User: The target is a STAS domain-containing protein from Janibacter, possibly just one domain of it: MTALTPVGGVGATRVRVHVPFDLRHSADLRQGFVTAIREGSELLVDISDSTVVDQVGFATLVGAHARAARAGRRLRFTGADERTTRLLRRAGLVRLLEDAPAPSRLRPSLAV
The starting binder is a nanobody: EVQLLESGGGEVQPGGSLRLSCAASGFTFSNYLMSWYRQAPGKQREWVSVITPGSDAEYAESVKGRFTISRDNAKNTLYLQMSSLRAEDTAVYYCAKWDFGYPRKDLELDIYWGQGTLVTVKP

Predicted complex (target, then binder):
């Protein structure tokens, strides 16, 4: 799996993306996310060495988050460049970015 | 020319269901992310859901578990199945196509909108 590599120790669930999000790399990216998502309860995806190039790449990025959510896993992207951040903000998806520690997860079950 | 034609809106009782459709033309539908937005009277247009070409979906928290986005690439049609409808779901619903400029020198996200279809959930 050449598109994503682990970062940090065994207990950490952080991976780094080494290829652009584009049509050419989309299959390798999807496979890398499938593998990474089956591990742990959280996954921090560092995209500081990557960027969103085209529609297929953007779809692959969004699809990774959606796949993690279906698996009950929290996936966040960190290190997004200004273009990727702008795309997500315009699409209403800025919540996929996490450039700070996760907020408190105290969630009262009594909320509607 | 990009065209997005929504249909399926109407009046429904609380707890009811509706299925919205969006007929798309003027582009290779199967290659694009498609999304739904909505605008309640007097409010800003808000994102509802997005679906990728591979049918991965994301939802706004307010509709998660009640709405399902889907697509039929053979028919160039986007769908939104709405269930457990509430009065606060009353809005005009818009089909939207996201578009990226090419070449990728300055990544711009253009959103093309349909005409909208009105959903009214009775109080």
């Amino acid at each position: 799996m050449t598109a994503l590599t682990p970062v940090g120790g065994v207990g950490a669930t952080r991976v780094r993306v080494h290829v652009p999000f584009d049509l050419r790399h989309s299959a390798d990216l999807r496979q890398g996310f499938v593998t990474a998502i089956r591990e742990g309860s959280e996954l921090l995806v560092d995209i500081s060495d990557s960027t969103v190039v085209d529609q297929v790449g953007f779809a692959t990025l969004v699809g990774a988050h959606a796949r993690a959510a279906r698996a009950g896993r929290r996936l966040r992207f960190t290190g997004a460049d200004e273009r990727t951040t702008r795309l997500l903000r315009r699409a209403g998806l800025v919540r996929l970015l996490e450039d700070a520690p996760a907020p408190s997860r105290l969630r009262p079950s009594l909320a509607v | 020319e990009v065209q997005l034609l929504e249909s399926g809106g109407g009046e429904v009782q609380p707890g009811g269901s509706l299925r919205l459709s969006c007929a798309a033309s003027g582009f290779t539908f199967s290659n694009y992310l498609m999304s739904w937005y909505r605008q309640a009277p007097g409010k800003q247009r808000e994102w509802v859901s997005v679906i990728t070409p591979g049918s991965d979906a994301e939802y706004a928290e307010s509709v998660k578990g009640r709405f399902t986005i889907s697509r039929d690439n053979a028919k160039n049609t986007l769908y939104l199945q709405m269930s457990s409808l509430r009065a606060e779901d009353t809005a005009v619903y818009y089909c939207a196509k996201w578009d990226f400029g090419y070449p990728r020198k300055d990544l711009e996200l253009d959103i093309y909108w349909g005409q909208g279809t009105l959903v009214t959930v009775k109080p």
Where do they meet?

Model: On a mostly helical face of the target, where nonpolar Phe58, Ala59, Val62, Leu87 and Leu93 lie alongside Arg70, Arg86, Arg90 and Arg95. All three binder CDR loops and some framework touch the site. Structures and binding changes here are computed, reflecting how a structure prediction model rates each variant's interface. Numbering is sequential along each chain, not by an antibody scheme.

User: The first trial is Arg104→His + Lys105→Glu, in the binder's CDR3. What happens?

Model: Predicted affinity is about level with the parent, meaning the best design so far. Position 104 has no stable contact with either side chain, and Glu105 gives up only a glancing touch on target Arg83, so the positive charges seem dispensable. The parent changes only when a variant improves on it.

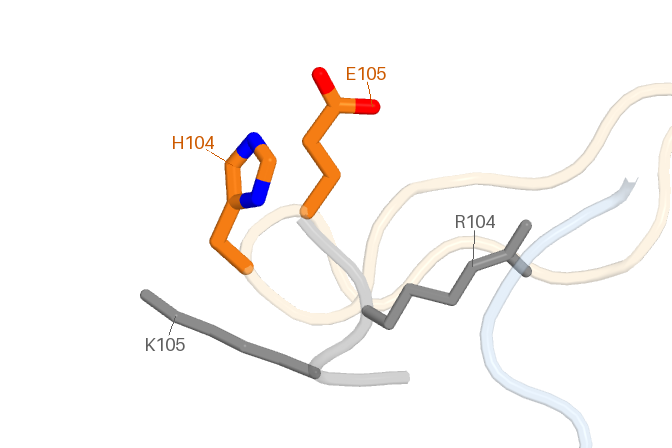
Arg104→His + Lys105→Glu, with old side chains gray and new ones orange; target residues, blue in other close-ups, are too distant to draw. In every panel, a dashed line is a polar contact in that particular model; the text goes by what most predictions agree on, which may be fewer bonds.

User: What about Leu33→Tyr in CDR1?

Model: It is a poorer predicted binder. Leu33 rests against target Gln55, Phe58 and Ala59, whereas the tyrosine variant cannot be placed reliably. The ring may be too bulky for that patch, though there are no trustworthy new contacts to confirm it.

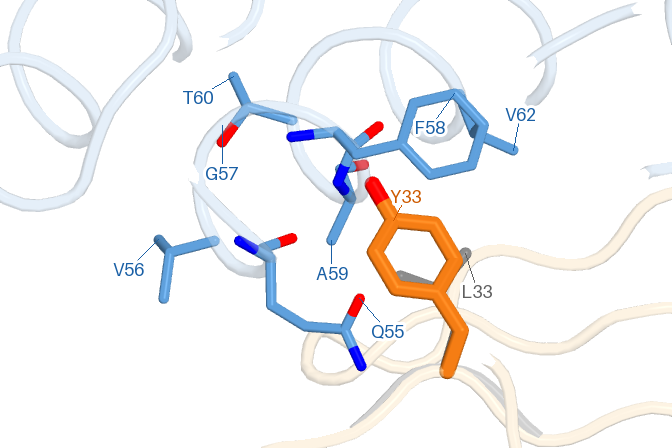
Leu33→Tyr overlaid on the parent's pose, near target Gln55, Phe58, Ala59 and Val62.

User: And Ala57→Asp + Asp106→Ala, in CDR2 and CDR3?

Model: Predicted affinity hardly moves. Both positions only graze the target, before and after. Elsewhere, binder Asp56 gains a salt bridge to target Arg67 while binder Glu108 loses its bridge to target Arg86, changes that may offset each other.

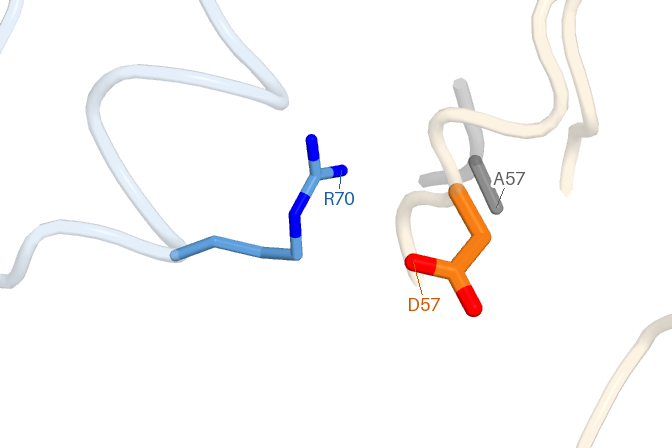
Ala57→Asp beside target Arg70.

User: How does Thr52→Phe in CDR2 fare?

Model: Predicted affinity falls. The small threonine fits against target Ala59 and Val62, and with phenylalanine no dependable arrangement emerges. A plausible reading is that a large ring has no room so close to the helix.

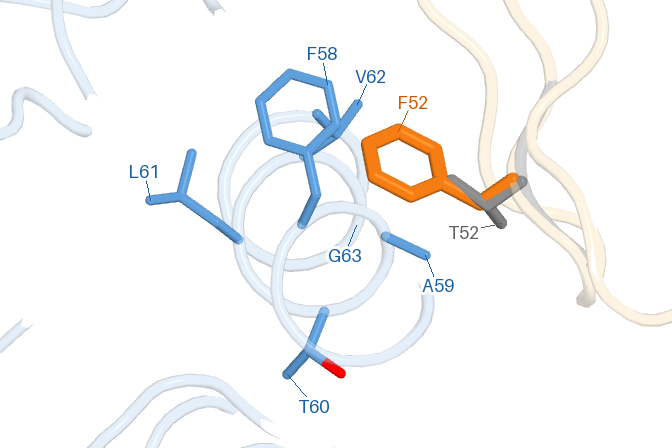
Thr52→Phe overlaid on the parent's pose, near target Ala59, Val62 and Gly63.

User: What does Ala57→Tyr do?

Model: It is neither a better nor a poorer predicted binder. Alanine skims target Ala66, while tyrosine reaches over to lie against target Arg70. Binder Thr52, however, loses its packing on target Ala59 and Val62, so the new contact may simply replace others.

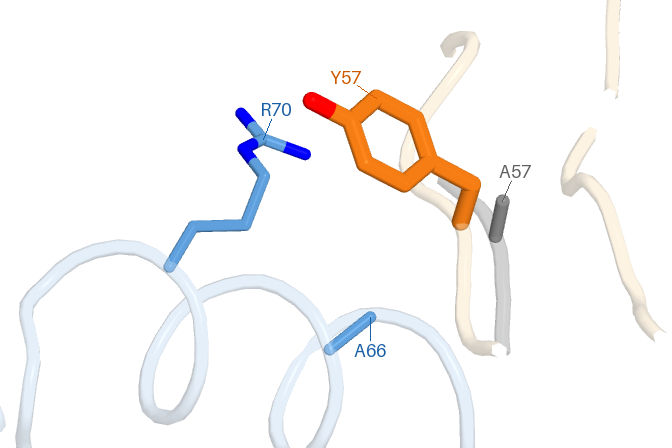
Ala57→Tyr with target Ala66 and Arg70.

User: And Thr52→Ile + Asp110→Glu?

Model: This pair makes a poorer predicted binder. Ile52 keeps target Ala59 but loses Val62, and binder Tyr32, Leu33 and Asp56 each shed some packing. Position 110, in CDR3, has no lasting contact either way. Extra bulk at 52 is the likelier cause, although the swaps are not tested separately.

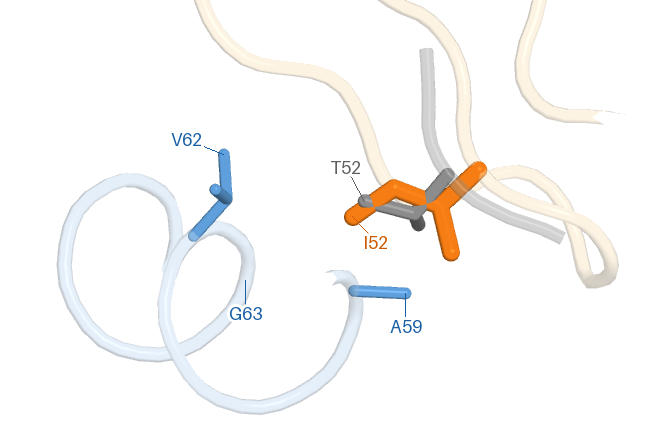
Thr52→Ile facing target Ala59, Val62 and Gly63.

User: What happens with Arg104→His alone?

Model: Predicted affinity is essentially unchanged. Neither arginine nor histidine holds on to the target, which fits the earlier pair and suggests this side chain contributes little.

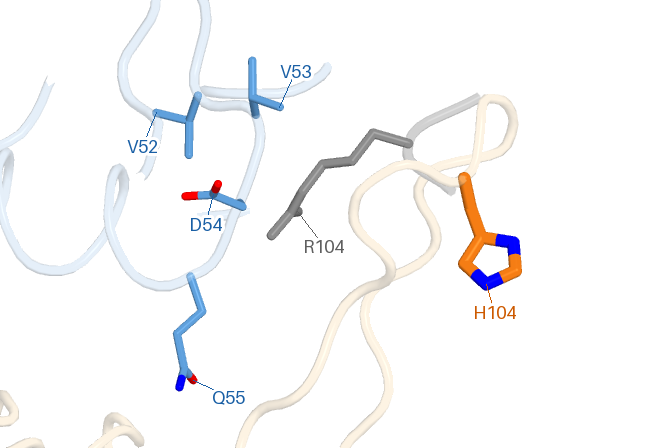
Arg104→His with target Val52, Val53, Asp54 and Gln55.

User: How about Tyr59→Thr in CDR2?

Model: The variant is a comparable predicted binder. The backbone hydrogen bond from Tyr59 to target Arg95 disappears, and threonine makes no regular contact. Binder Asp56 picks up a salt bridge to target Arg67, so the lost bond may be either minor or compensated.

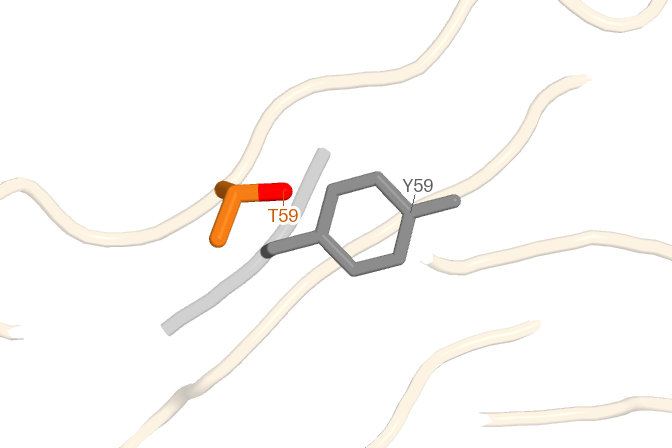
Tyr59→Thr, with no target residue near enough to draw.

User: What comes of Glu58→Ile, next door in CDR2?

Model: Predicted affinity rises, and this variant becomes the parent. Glutamate hydrogen-bonds to target His65 and the Ala66 backbone, touches Leu93 and forms a salt bridge with Arg95. Isoleucine gives up those polar links and nestles among target Val62, His65, Ala66 and Leu96. That patch is largely nonpolar, so a hydrocarbon side chain probably suits it better. A charged group must shed water to sit there, and even a salt bridge may not repay the cost.

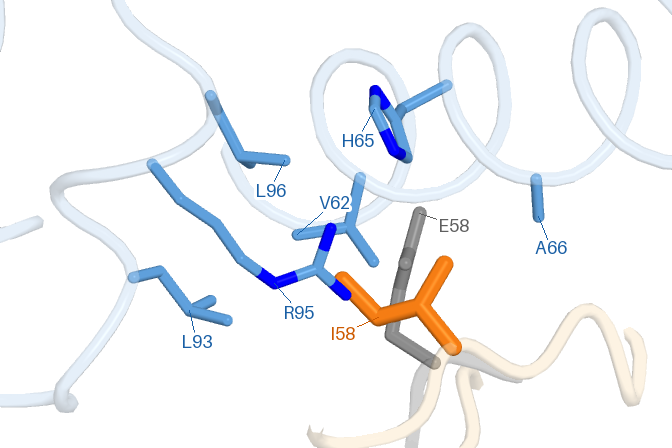
Glu58→Ile among target Val62, His65, Ala66, Leu93, Arg95 and Leu96.

User: With Ile58 carried forward, what does Tyr102→Asn in CDR3 do?

Model: Predicted affinity holds steady. Tyrosine leans on target Asp54 and asparagine has no stable partner, suggesting that this contact with the target's loop is expendable.

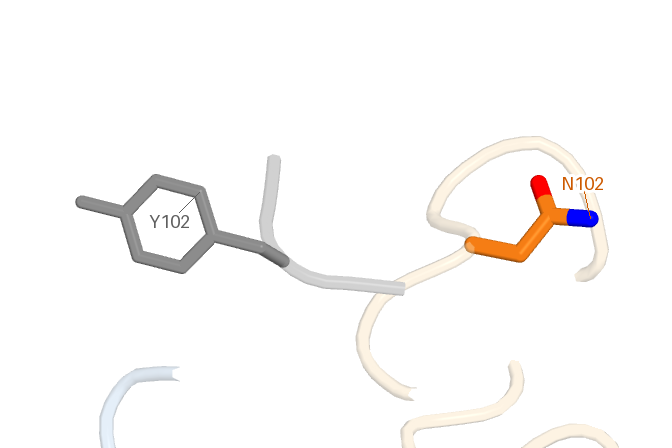
Tyr102→Asn, with the old binder overlaid on the new pose and no target residue close enough to show.

User: And Phe100→Ser + Leu107→Phe, both in CDR3?

Model: The result is a poorer predicted binder. Ser100 stays against target Asp54 and Gln55, hydrogen-bonding to the latter's backbone, but loses the ring's contacts with target Val52 and Leu87. Where Leu107 meets only target Arg83, Phe107 reaches Val52, Val53, Asp54 and Leu87. Those gains may fail to make up for a nonpolar side chain at 100, but either swap could be responsible.

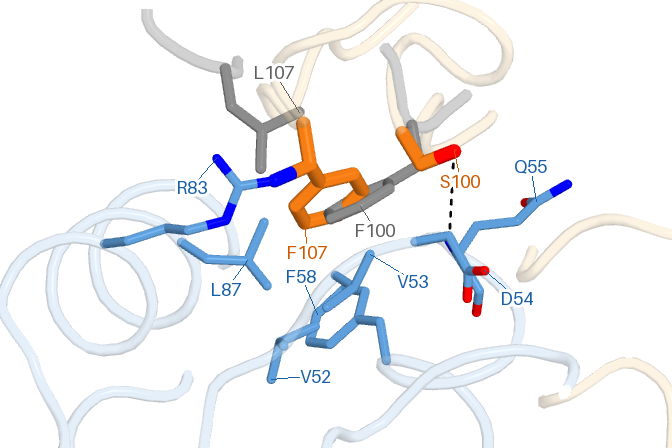
Phe100→Ser + Leu107→Phe near target Val52, Asp54, Gln55, Arg83 and Leu87.

User: What about Thr52→Val?

Model: There is little change in predicted affinity. Valine just brushes target Gly63, without threonine's packing on Ala59 and Val62. It is close to threonine in size, while the larger isoleucine and phenylalanine appear in poorer variants, so size seems to matter more than the hydroxyl.

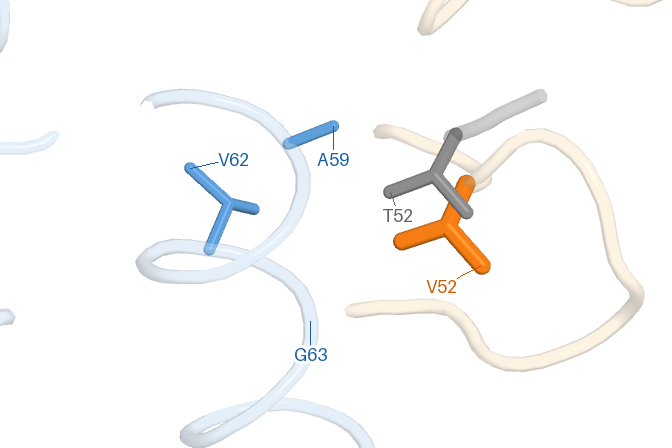
Thr52→Val beside target Ala59, Val62 and Gly63.

User: How does Trp98→Val + Leu107→Trp in CDR3 turn out?

Model: As a predicted binder, it roughly matches the parent. Trp98 covers target Phe58, Ala91 and Leu93, while valine scarcely reaches Phe58. Trp107 lies against target Arg83, as leucine does. Binder Trp47, Pro53 and Leu109 gain some packing, but the contacts do not clearly explain why losing so large a ring is tolerated.

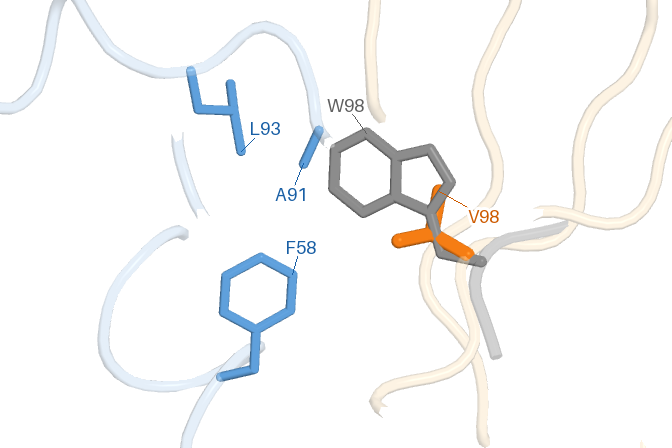
Trp98→Val opposite target Phe58, Ala91 and Leu93.

User: What happens with Ile58→Lys?

Model: Predicted affinity falls sharply. Isoleucine's fit among target Val62, His65, Ala66 and Leu96 gives way to a complex that cannot be modelled with confidence. Lysine would bring charge back to the nonpolar patch and, unlike glutamate, would probably be repelled by target Arg95.

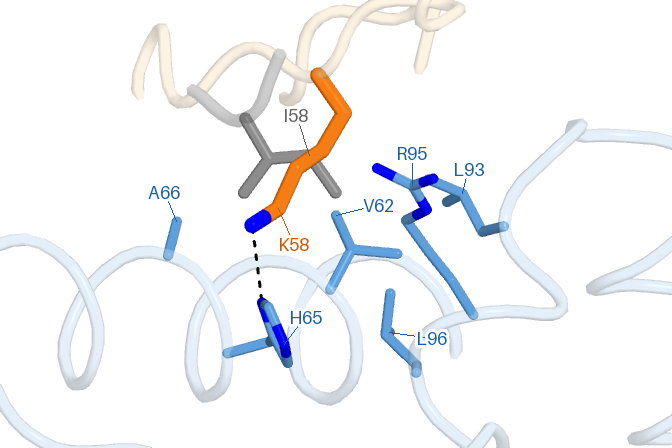
Ile58→Lys near target Val62, His65, Arg95 and Leu96.

User: And Ile58→Val?

Model: This one is about as good a predicted binder as the parent, which keeps Ile58. Valine retains target His65 and meets Leu93 in place of Val62, Ala66 and Leu96. Branched, nonpolar character appears to count for more here than the exact partners.

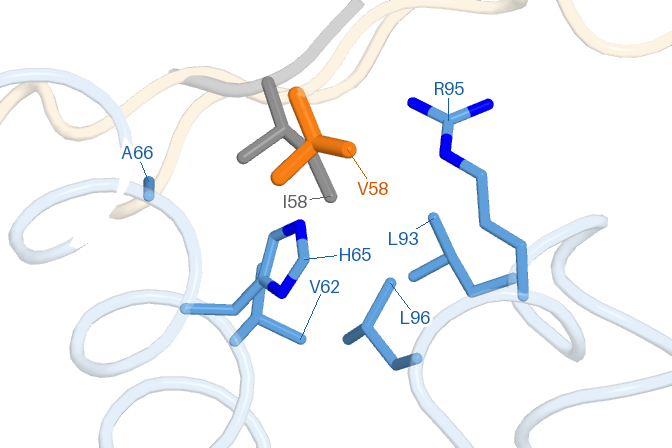
Ile58→Val near target Val62, His65, Leu93 and Leu96.

User: What does Leu33→Tyr + Leu109→Val give?

Model: A much poorer predicted binder. In the parent, Leu33 touches target Gln55, Ala59 and Val62, while Leu109 in CDR3 rests on target Arg90 and Ala91, with a backbone hydrogen bond to Arg90. The variant has no reliable placement. Tyr33 alone is unfavorable in the earlier parent, and shortening residue 109 may add to the harm, though that swap is not isolated.

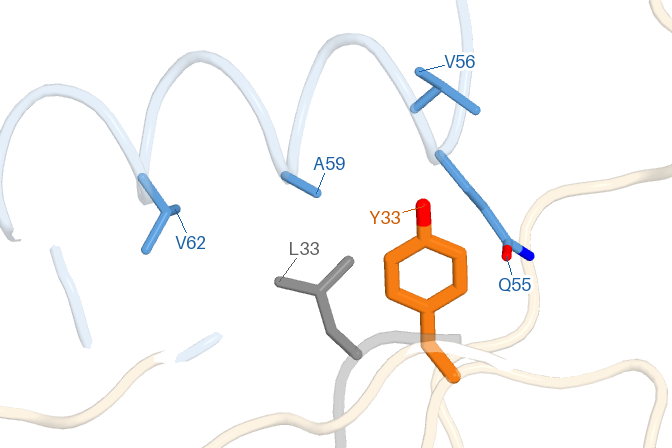
Leu33→Tyr with target Gln55, Val56, Ala59 and Val62.

User: How about Trp98→Asp?

Model: Predicted affinity falls steeply. The packing on target Phe58, Ala91 and Leu93 goes, along with a backbone hydrogen bond to Gln55, and aspartate only skims target Gln55, Arg90 and Ala91. Since valine is tolerated here, at least alongside Trp107, charge beside a nonpolar surface is a likelier explanation than lost size alone.

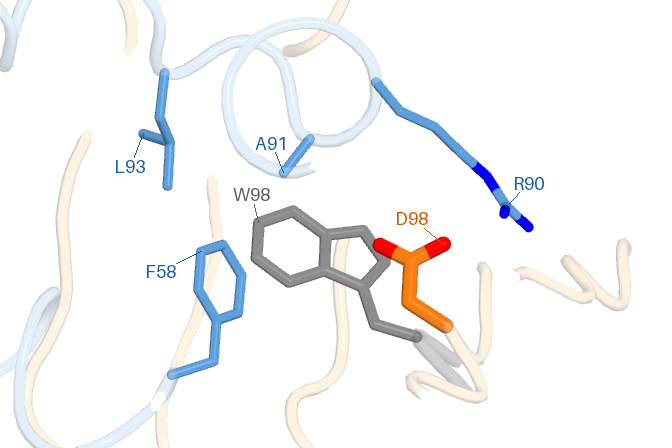
Trp98→Asp facing target Phe58, Arg90, Ala91 and Leu93.

User: And Ser55→Gly + Phe100→Leu, in CDR2 and CDR3?

Model: Together they make a better predicted binder, and both are kept. Binder position 55 has no persistent contact as serine or glycine. Leu100 keeps target Asp54, trades Val52 and Leu87 for Phe58, and makes a backbone hydrogen bond to target Gln55. The backbone of binder Lys105 also gains a bond to target Arg83. Leucine may let CDR3 settle more closely, or glycine may ease a turn in CDR2; neither swap can take the credit alone.

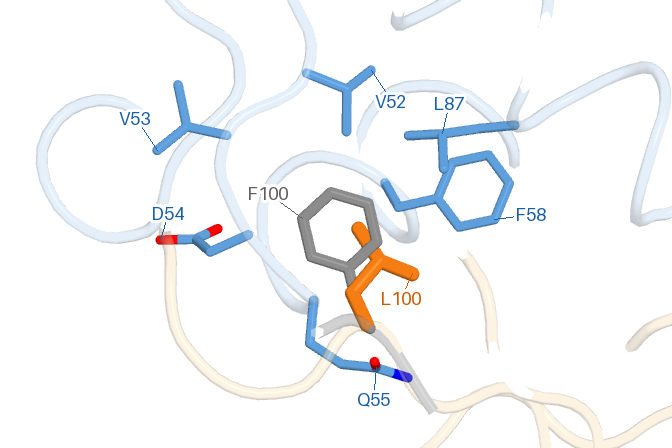
Phe100→Leu among target Val52, Asp54, Gln55, Phe58 and Leu87.

User: Which design ranks highest overall?

Model: The one carrying Ser55→Gly + Glu58→Ile + Phe100→Leu, a far better predicted binder than the start, with a confidently modelled interface. Its sequence is: EVQLLESGGGEVQPGGSLRLSCAASGFTFSNYLMSWYRQAPGKQREWVSVITPGGDAIYAESVKGRFTISRDNAKNTLYLQMSSLRAEDTAVYYCAKWDLGYPRKDLELDIYWGQGTLVTVKP

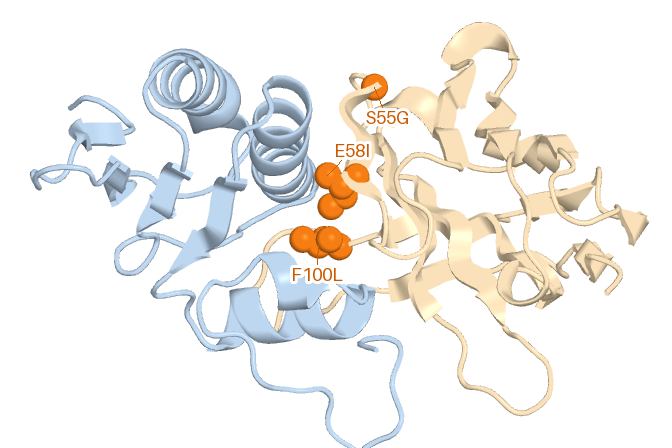
The whole final complex, with the target pale blue, the binder pale orange and side chains that differ from the start as orange spheres.

User: So what does this target want from a binder?

Model: The predictions favor nonpolar side chains over its helical face. Binder position 58 does best with isoleucine or valine, near target His65 and Leu93. Binder Leu33, Trp98, Leu100 and Leu109 gather around target Phe58, although the evidence for leucine at 100 and 109 comes from paired swaps. Binder position 52 suits something compact, such as threonine or valine.

Around that core, the modelled polar contacts go largely to the target's arginines: binder Asp56 pairs with Arg70, and the binder's backbone bonds to Arg83, Arg86, Arg90 and Arg95. The swaps tried at binder positions 57, 59, 102 and 104 to 106 make little difference.

The predictions disfavor charge at binder position 58, especially lysine, as well as aspartate at 98 and aromatic rings at 33 or 52. Serine at 100 is also suspect, though it is only seen alongside another swap.